# Nanobody mutations at the surface of a bacterial DUF2171 protein

The binder covered a surface of strands, connecting loops and a helical stretch near the C-terminus of a bacterial DUF2171 domain-containing protein. It was a 124-residue nanobody (VHH), numbered here sequentially along the chain, as is the target. All structures and outcomes were computed, and remain plausible but untested predictions.

Target sequence: MFDPSHVEIGDQTYLEEGGDPFGAVRGVRGEALVVWIQNAGDFEVPFGAVRSAHDHKVVLDPDRIDDALRDAIAHAEDALLSPREEIE

Starting binder: QVQLQQSGGGLVQAGGSLRLSCAASGRRFIIFQTGWFRQAPGKEREFVGGIDLFLDIITYADSVRGRFTISRDDAKATVYLQMNSLKPEDTAVYYCATSGKWSDDLGDPKDPIWGQGTQVTVSS

In silico complex, binder last:
Amino acid sequence: MFDPSHVEIGDQTYLEEGGDPFGAVRGVRGEALVVWIQNAGDFEVPFGAVRSAHDHKVVLDPDRIDDALRDAIAHAEDALLSPREEIE
Amino acid sequence: QVQLQQSGGGLVQAGGSLRLSCAASGRRFIIFQTGWFRQAPGKEREFVGGIDLFLDIITYADSVRGRFTISRDDAKATVYLQMNSLKPEDTAVYYCATSGKWSDDLGDPKDPIWGQGTQVTVSS
């Protein structure tokens, strides 16, 4: 059972444990987390989409997030990997 | 595994300028709070200024306000400290730090990751 009282502002969000974060928690609104993604804005993530939350990390279930959030995460990951590696 | 690499610094005459850089490398970590600090020999480390991208604010210590400017380049994951009108009392080792978790006080980062430090010496 996910308990939103254990999530703090600034906790980093992930699609998999051990991976790179894609955003950070800005707050809680109703039955959802508000997740901030730089250059994409805020997204509401229902509590049912949270796989785990501990150690200031929130891991989402990639099968339970909506298409808008999934697309925003994909664009953030592409930008991170492409510009630095290609410039070399 | 995030590392902060500092550059810039050195010896400069009073009234001069220097620009310090703090570049993040390693595994990606969402960095939304970066602070600049300095420590002169025998003194406590003091906050110089910091930037919070989450709250969209930049804060400076009173002793440097109007002379120092913080800016950033997201494409290079780099935060800069532009130091103008330097004084001998600005002489110190300068450090950048990013907060490992969110802090409501840029001068008191939580679980900080520190850069290696850069000596700034301002001669009269």

Each candidate was built on, and compared with, the best design so far, called the baseline. Mutated residues belong to the binder, and the residues they touched belong to the target.

## CDR1 and CDR2 at the strand face

The first candidate had alanine in place of Gln33, a CDR1 residue with no steady target contact. Predicted binding got better, and this became the baseline. Ala33 made no steady contact either, but the pose shifted: the binder's Ile31 gained a backbone hydrogen bond to Gln38, while its Phe32 left Gly10. The benefit was probably indirect.

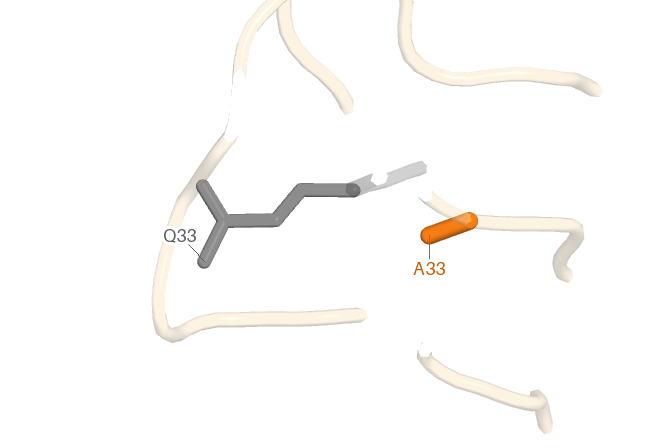
Alanine in place of Gln33, with no target residue near enough to draw; in close-ups the old side chain is gray, the new one orange and target residues blue. Throughout, dashed lines are the polar contacts of just the one model drawn; only those that persist from model to model count as bonds in the text.

Next came leucine in place of Arg28 (CDR1) and isoleucine in place of Phe54 (CDR2). Arg28 had hydrogen-bonded to the Phe22 backbone and lain against Phe22, Ala76, Glu77 and Leu80. Phe54 had rested on Ile9, Arg26 and Trp36, with its backbone bonded to Arg26. The pair brought a steep decline in predicted binding. No reliable pose emerged, possibly because both a polar contact and a broad aromatic surface were removed.

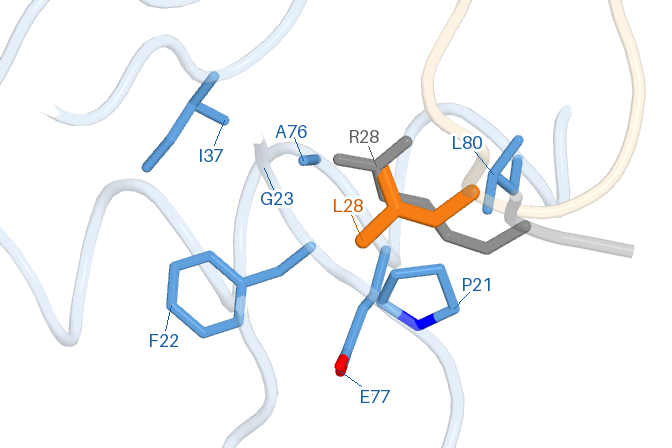
Leucine in place of Arg28, with target Pro21, Phe22, Gly23, Ile37, Ala76, Glu77 and Leu80.

Serine in place of Phe29, which grazed Gln38 and Leu80, accompanied phenylalanine in place of Leu53, which grazed Trp36 and Gln38. With these, the complex was predicted to be more stable, and both were kept. In a shifted pose, Ser29 brushed Pro21 and Leu81, and Phe53 settled against Trp36. That aromatic pairing may have helped, although neither mutation was tested alone.

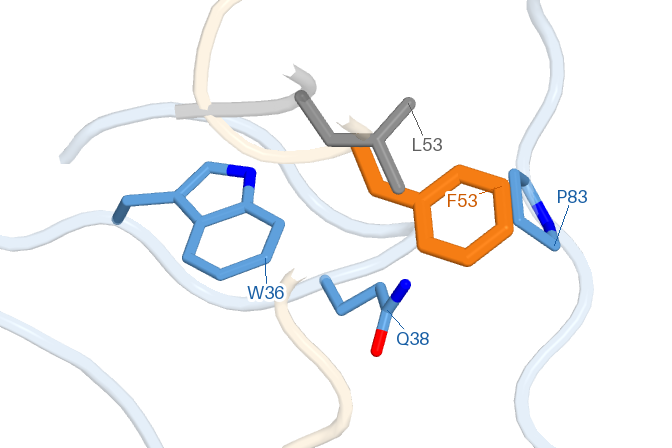
Phenylalanine in place of Leu53, with target Trp36, Gln38 and Pro83.

Tyrosine was then put in place of both Arg28, now lying against Asp20, and Phe54, still on Ile9, Arg26 and Trp36. Against the baseline, this was predicted to be a far poorer binder. Tyr28 bonded to the Phe22 backbone and met Ala76 and Glu77, while Tyr54 bonded to the Val25 backbone but no longer packed against Arg26. The binder's Ile30 lost Gln12 and its Trp102 lost Ile9, so the new hydrogen bonds may have come at the cost of packing.

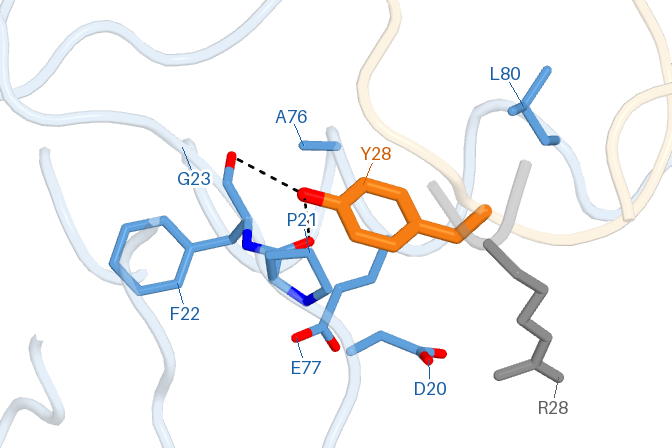
Tyrosine in place of Arg28, with the old binder overlaid on the new pose and target Asp20, Pro21, Phe22, Gly23, Ala76, Glu77 and Leu80.

Another candidate combined threonine in place of Ile30, leucine in place of Phe32 and leucine in place of Ile58. Ile30 had covered Gln12 and Pro21 to Gly23, and Phe32 had covered Gly10, Gln12, Ala24 and Trp36; Ile58 had no steady partner. Taken together, the mutations appeared to strongly disfavor predicted binding. The model found no dependable pose, perhaps because two central residues offered less nonpolar surface.

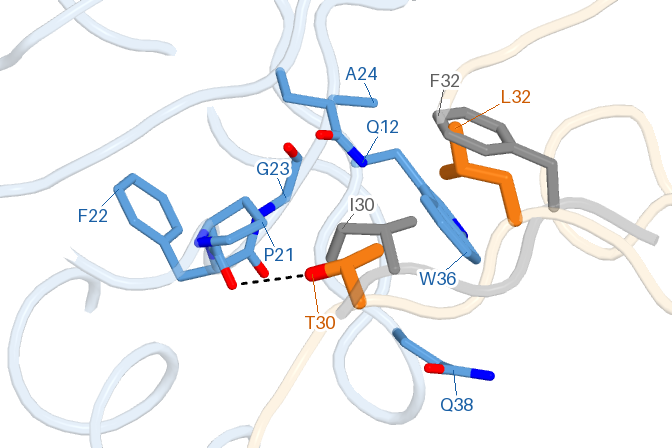
Threonine in place of Ile30 and leucine in place of Phe32, with target Gln12, Pro21, Phe22, Gly23, Ala24, Trp36 and Gln38.

Tryptophan in place of Phe54 enlarged the ring on Ile9, Arg26 and Trp36. Predicted binding stayed about where it was, and the baseline stood. Trp54 kept those partners and added Ala24, but as the pose shifted the binder's Phe32 lost Gln12 and its Trp102 lost Ile9. Gains and losses may have cancelled.

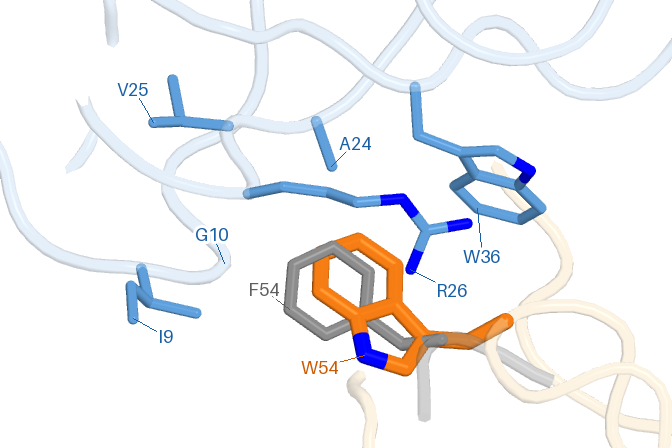
Tryptophan in place of Phe54, with target Ile9, Gly10, Ala24, Val25, Arg26 and Trp36.

## The edges of CDR1 and CDR2

Methionine in place of Ser29, which brushed Pro21 and Leu81, was paired with tyrosine in place of Ile31, which leaned on Leu81 and bonded through its backbone to Gln38. The result was a decline in predicted binding. The pose moved, leaving Met29 just touching Leu80. Tyr31 kept the backbone bond but lost Leu81, a possible cost that the binder's Phe54 evidently did not offset by reaching Val25.

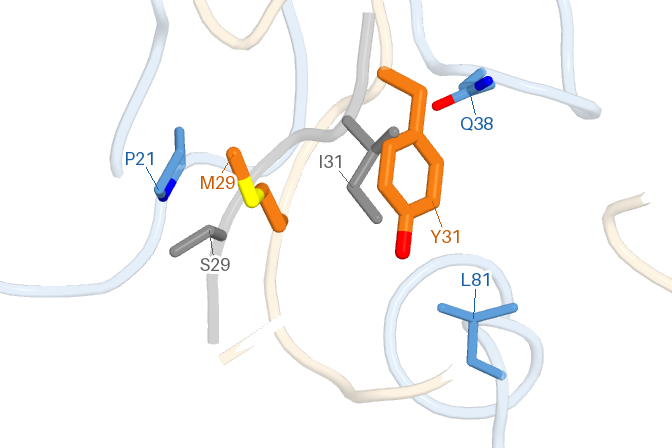
Tyrosine in place of Ile31 and methionine in place of Ser29, with target Pro21, Gln38 and Leu81.

Tyrosine in place of Ile58 altered a CDR2 position without a steady partner. The complex was predicted to be about as stable as before, and the mutation was not retained. Tyr58 also stayed clear of the target, although the binder's Phe54 gained Gly10, Ala24 and Val25.

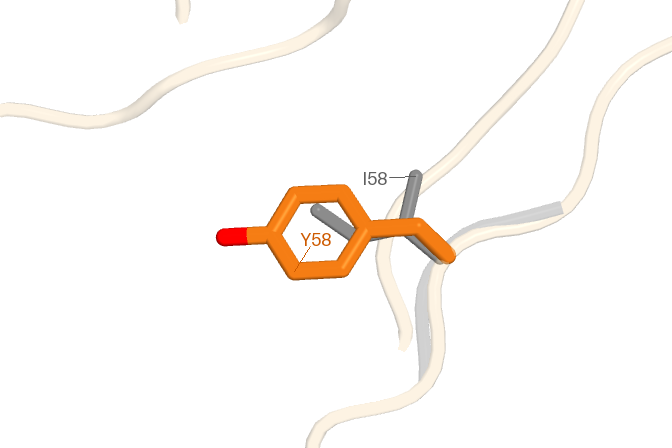
Tyrosine in place of Ile58, with the old binder overlaid on the new pose and no target residue near enough to draw.

Glycine in place of Leu55 removed another CDR2 side chain that lacked steady target contact. This was predicted to leave a much poorer binder. No pose could be assigned with confidence. Contacts did not explain this, but leucine may have supported the loop presenting the binder's Phe53 and Phe54.

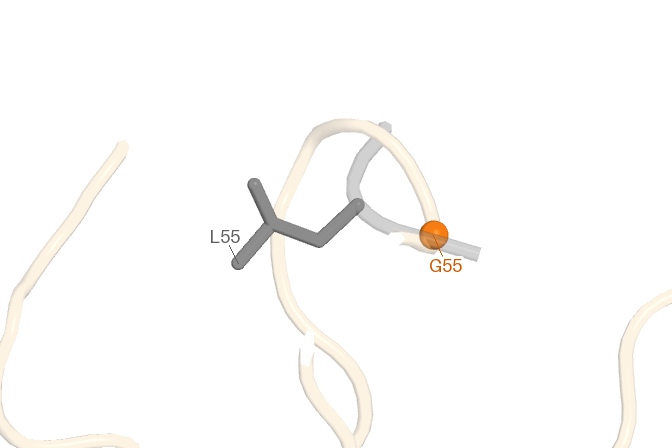
Glycine in place of Leu55, with no target residue near enough to draw.

## Across the three loops

Glycine in place of Arg28, which lay against Asp20, came with two CDR3 mutations: phenylalanine in place of Trp102, which rested on Ile9, and glutamate in place of Asp108, which had no steady partner. As a set, they appeared to favor binding in the model, and all entered the baseline. Gly28 skimmed Asp20 and Pro21, Phe102 covered Ile9 and Gly10, and Glu108 remained free. In the shifted pose, the binder's Ile30 traded Gln12 and Gly23 for Trp36 and Gln38, and its Phe54 gained Ala24. Reduced bulk may have let the loops reseat, but no single mutation could be credited.

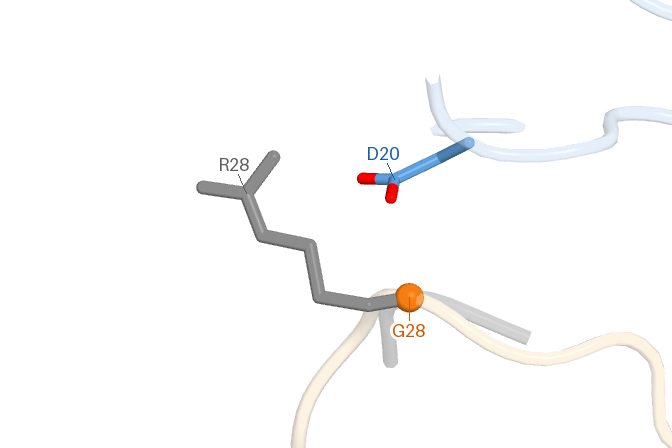
Glycine in place of Arg28, with target Asp20.

The following candidate had aspartate in place of Ser29, asparagine in place of Phe54 and valine in place of Leu55. Ser29 had grazed Gln38 and Leu55 had grazed Arg26, whereas Phe54 had spanned Ile9, Gly10, Ala24 to Arg26, and Trp36. Predicted binding got far worse. There was no credible pose. A small amide seems ill suited to that largely nonpolar patch, though the other mutations may have contributed.

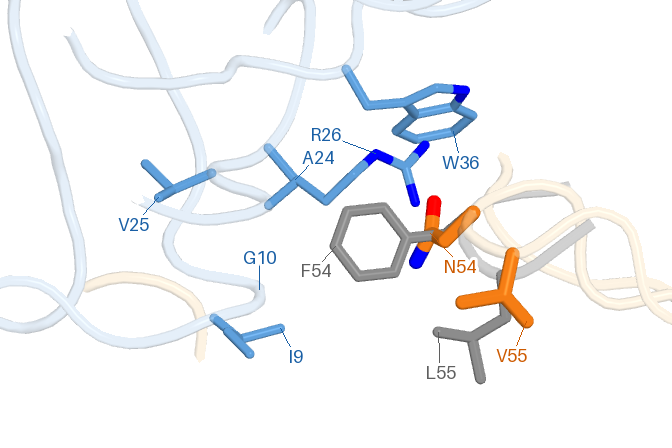
Asparagine in place of Phe54 and valine in place of Leu55, overlaid on the earlier pose, with target Ile9, Gly10, Ala24, Val25, Arg26 and Trp36.

Threonine in place of Gly100 added a side chain where the CDR3 backbone bonded to Gln12. This gave an improvement in predicted binding and was carried forward. The bond persisted, and the binder's Ile30 regained Gly23. Threonine's branched side chain may have steadied the loop.

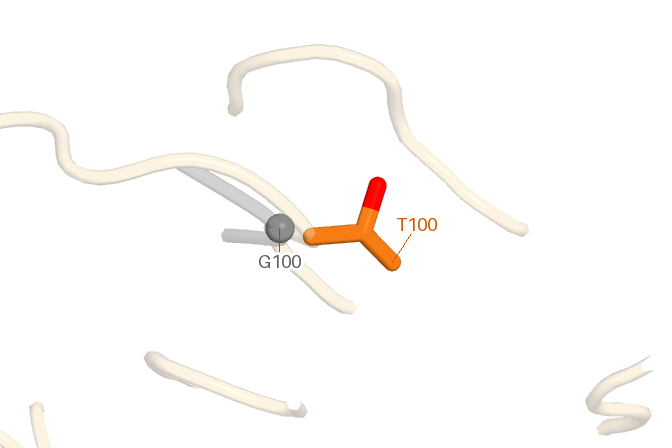
Threonine in place of Gly100, with no target residue near enough to draw.

Glutamate in place of Arg27, which formed a salt bridge with Asp20, was combined with arginine in place of Ile31, whose backbone bonded to Gln38, and tyrosine in place of Phe102, which covered Ile9 and Gly10. The complex was predicted to be roughly as stable, and the baseline was unchanged. Arg31 and Tyr102 preserved the earlier contacts. Glu27 sat near the like charges of Asp20 and Glu77, but its packing against Leu81, and that of Arg31 against Leu80, may have compensated.

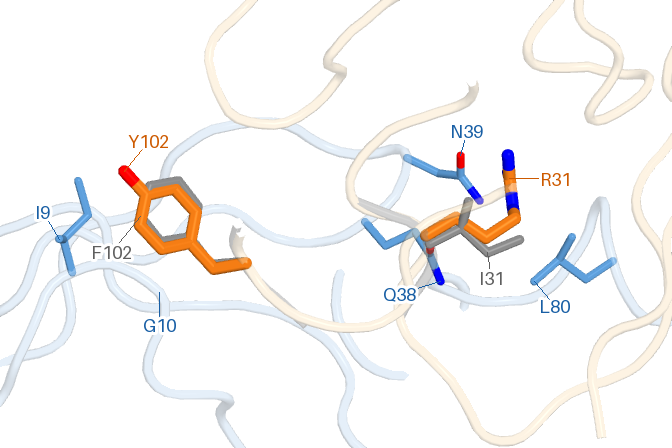
Arginine in place of Ile31 and tyrosine in place of Phe102, with target Ile9, Gly10, Gln38, Asn39 and Leu80.

## The center of CDR1 and the Gln12 region

Tyrosine in place of Phe32 added a hydroxyl to the ring lying on Gln12, Ala24 and Trp36. It was predicted to make a poorer binder than the baseline. Tyr32 hydrogen-bonded to Gln12 and the Gly10 backbone and kept Ala24, but left Trp36. The binder's Ile30 lost Gln38, while its Arg27 gained Leu81. Satisfying the hydroxyl probably drew the ring away from better packing.

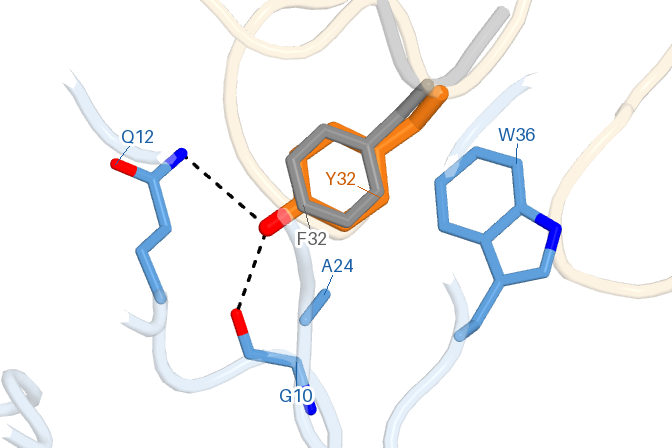
Tyrosine in place of Phe32, with target Gly10, Gln12, Ala24 and Trp36.

Leucine in place of Gly26, arginine in place of Gly28 and phenylalanine in place of Ile30 were introduced together. The glycine backbones had bonded to Leu80 and Glu77, respectively, and Ile30 had covered Pro21 to Gly23, Trp36 and Gln38. Jointly, they appeared to weigh heavily against predicted binding. Both backbone bonds vanished as the pose shifted, although Arg28 met Asp20 and Glu77 and Phe30 exchanged Pro21 for Ala24. The binder's Arg27 lost its salt bridge, its Phe32 lost Trp36, and its framework Ala77 lost Ala79. The added bulk likely displaced CDR1.

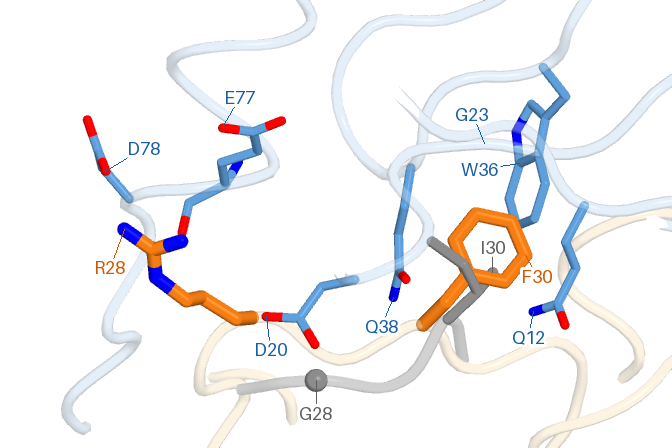
Phenylalanine in place of Ile30 and arginine in place of Gly28, with target Gln12, Asp20, Gly23, Trp36, Gln38, Glu77 and Asp78.

Valine in place of Ile30 shortened the side chain covering Pro21 to Gly23, Trp36 and Gln38. Predicted binding stayed roughly level, and isoleucine was retained. Val30 missed only Gln38, and the binder's Arg27 lost its bridge to Asp20, suggesting that neither contact was essential.

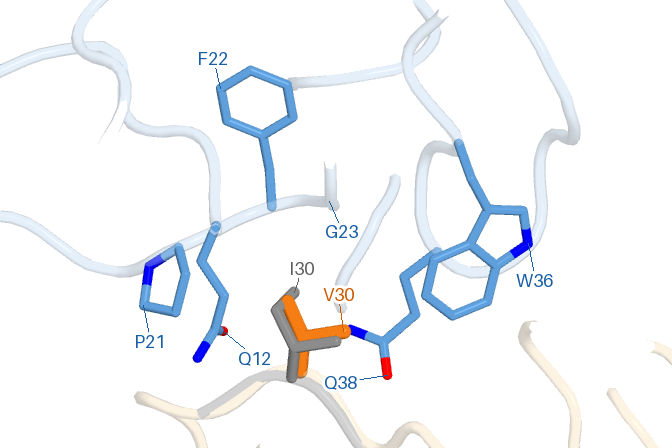
Valine in place of Ile30, with target Gln12, Pro21, Phe22, Gly23, Trp36 and Gln38.

Glutamine in place of Lys101 changed a CDR3 residue that only brushed Gln12. It produced no clear shift in predicted binding and was not adopted. Gln101 hydrogen-bonded to Gln12, perhaps gaining little over the bonds both amides could make with water.

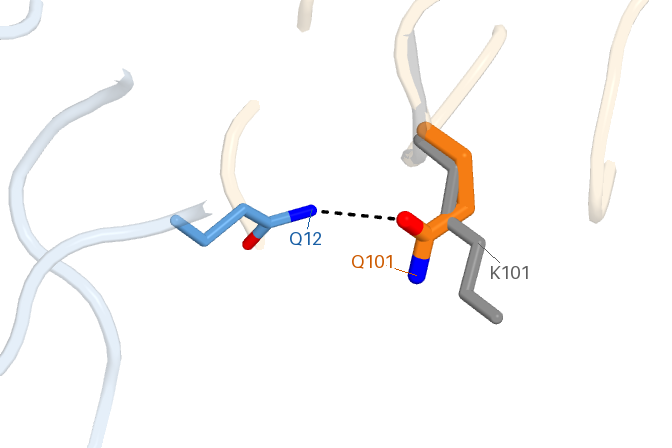
Glutamine in place of Lys101, with target Gln12.

## The assembled interface

The best design carried Gly28, Ser29, Ala33, Phe53, Thr100, Phe102 and Glu108. It was predicted to bind far better than the starting nanobody, with a confidently modelled interface.

Final binder: QVQLQQSGGGLVQAGGSLRLSCAASGRGSIIFATGWFRQAPGKEREFVGGIDFFLDIITYADSVRGRFTISRDDAKATVYLQMNSLKPEDTAVYYCATSTKFSDDLGEPKDPIWGQGTQVTVSS

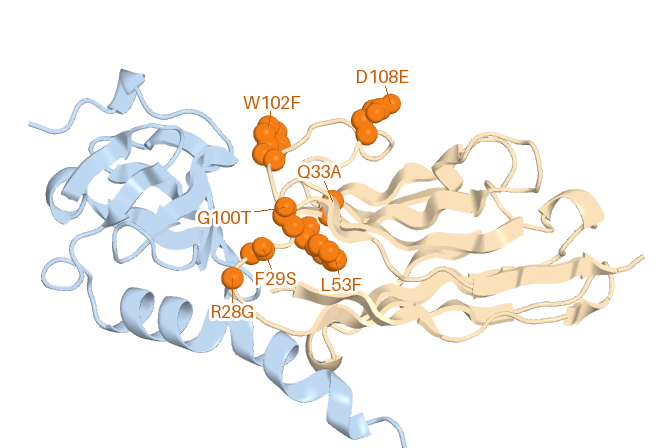
The final complex, with the target pale blue, the binder pale orange and side chains that differ from the start as orange spheres.

The predictions favored nonpolar cover for the target's Trp36 and neighboring strands. On the binder, this meant isoleucine or valine at 30, phenylalanine rather than tyrosine at 32, and phenylalanine or tryptophan at 54. The best design also placed Phe53 against Trp36 and Phe102 over Ile9 and Gly10, though neither mutation was isolated.

Around this core, the favored arrangement relied on hydrogen bonds from the binder's backbone: Gly26 to Leu80, Gly28 to Glu77, Ile31 to Gln38, Phe54 to Arg26 and Thr100 to Gln12. Threonine was preferred to glycine at binder position 100 and alanine to glutamine at 33, while the salt bridge from its Arg27 appeared dispensable. The predictions argued against glycine at 55 and, on the evidence of combined mutations, against smaller nonaromatic residues at 54 or added bulk at 26, 28 and 30 together. New side-chain hydrogen bonds did not by themselves improve predicted binding.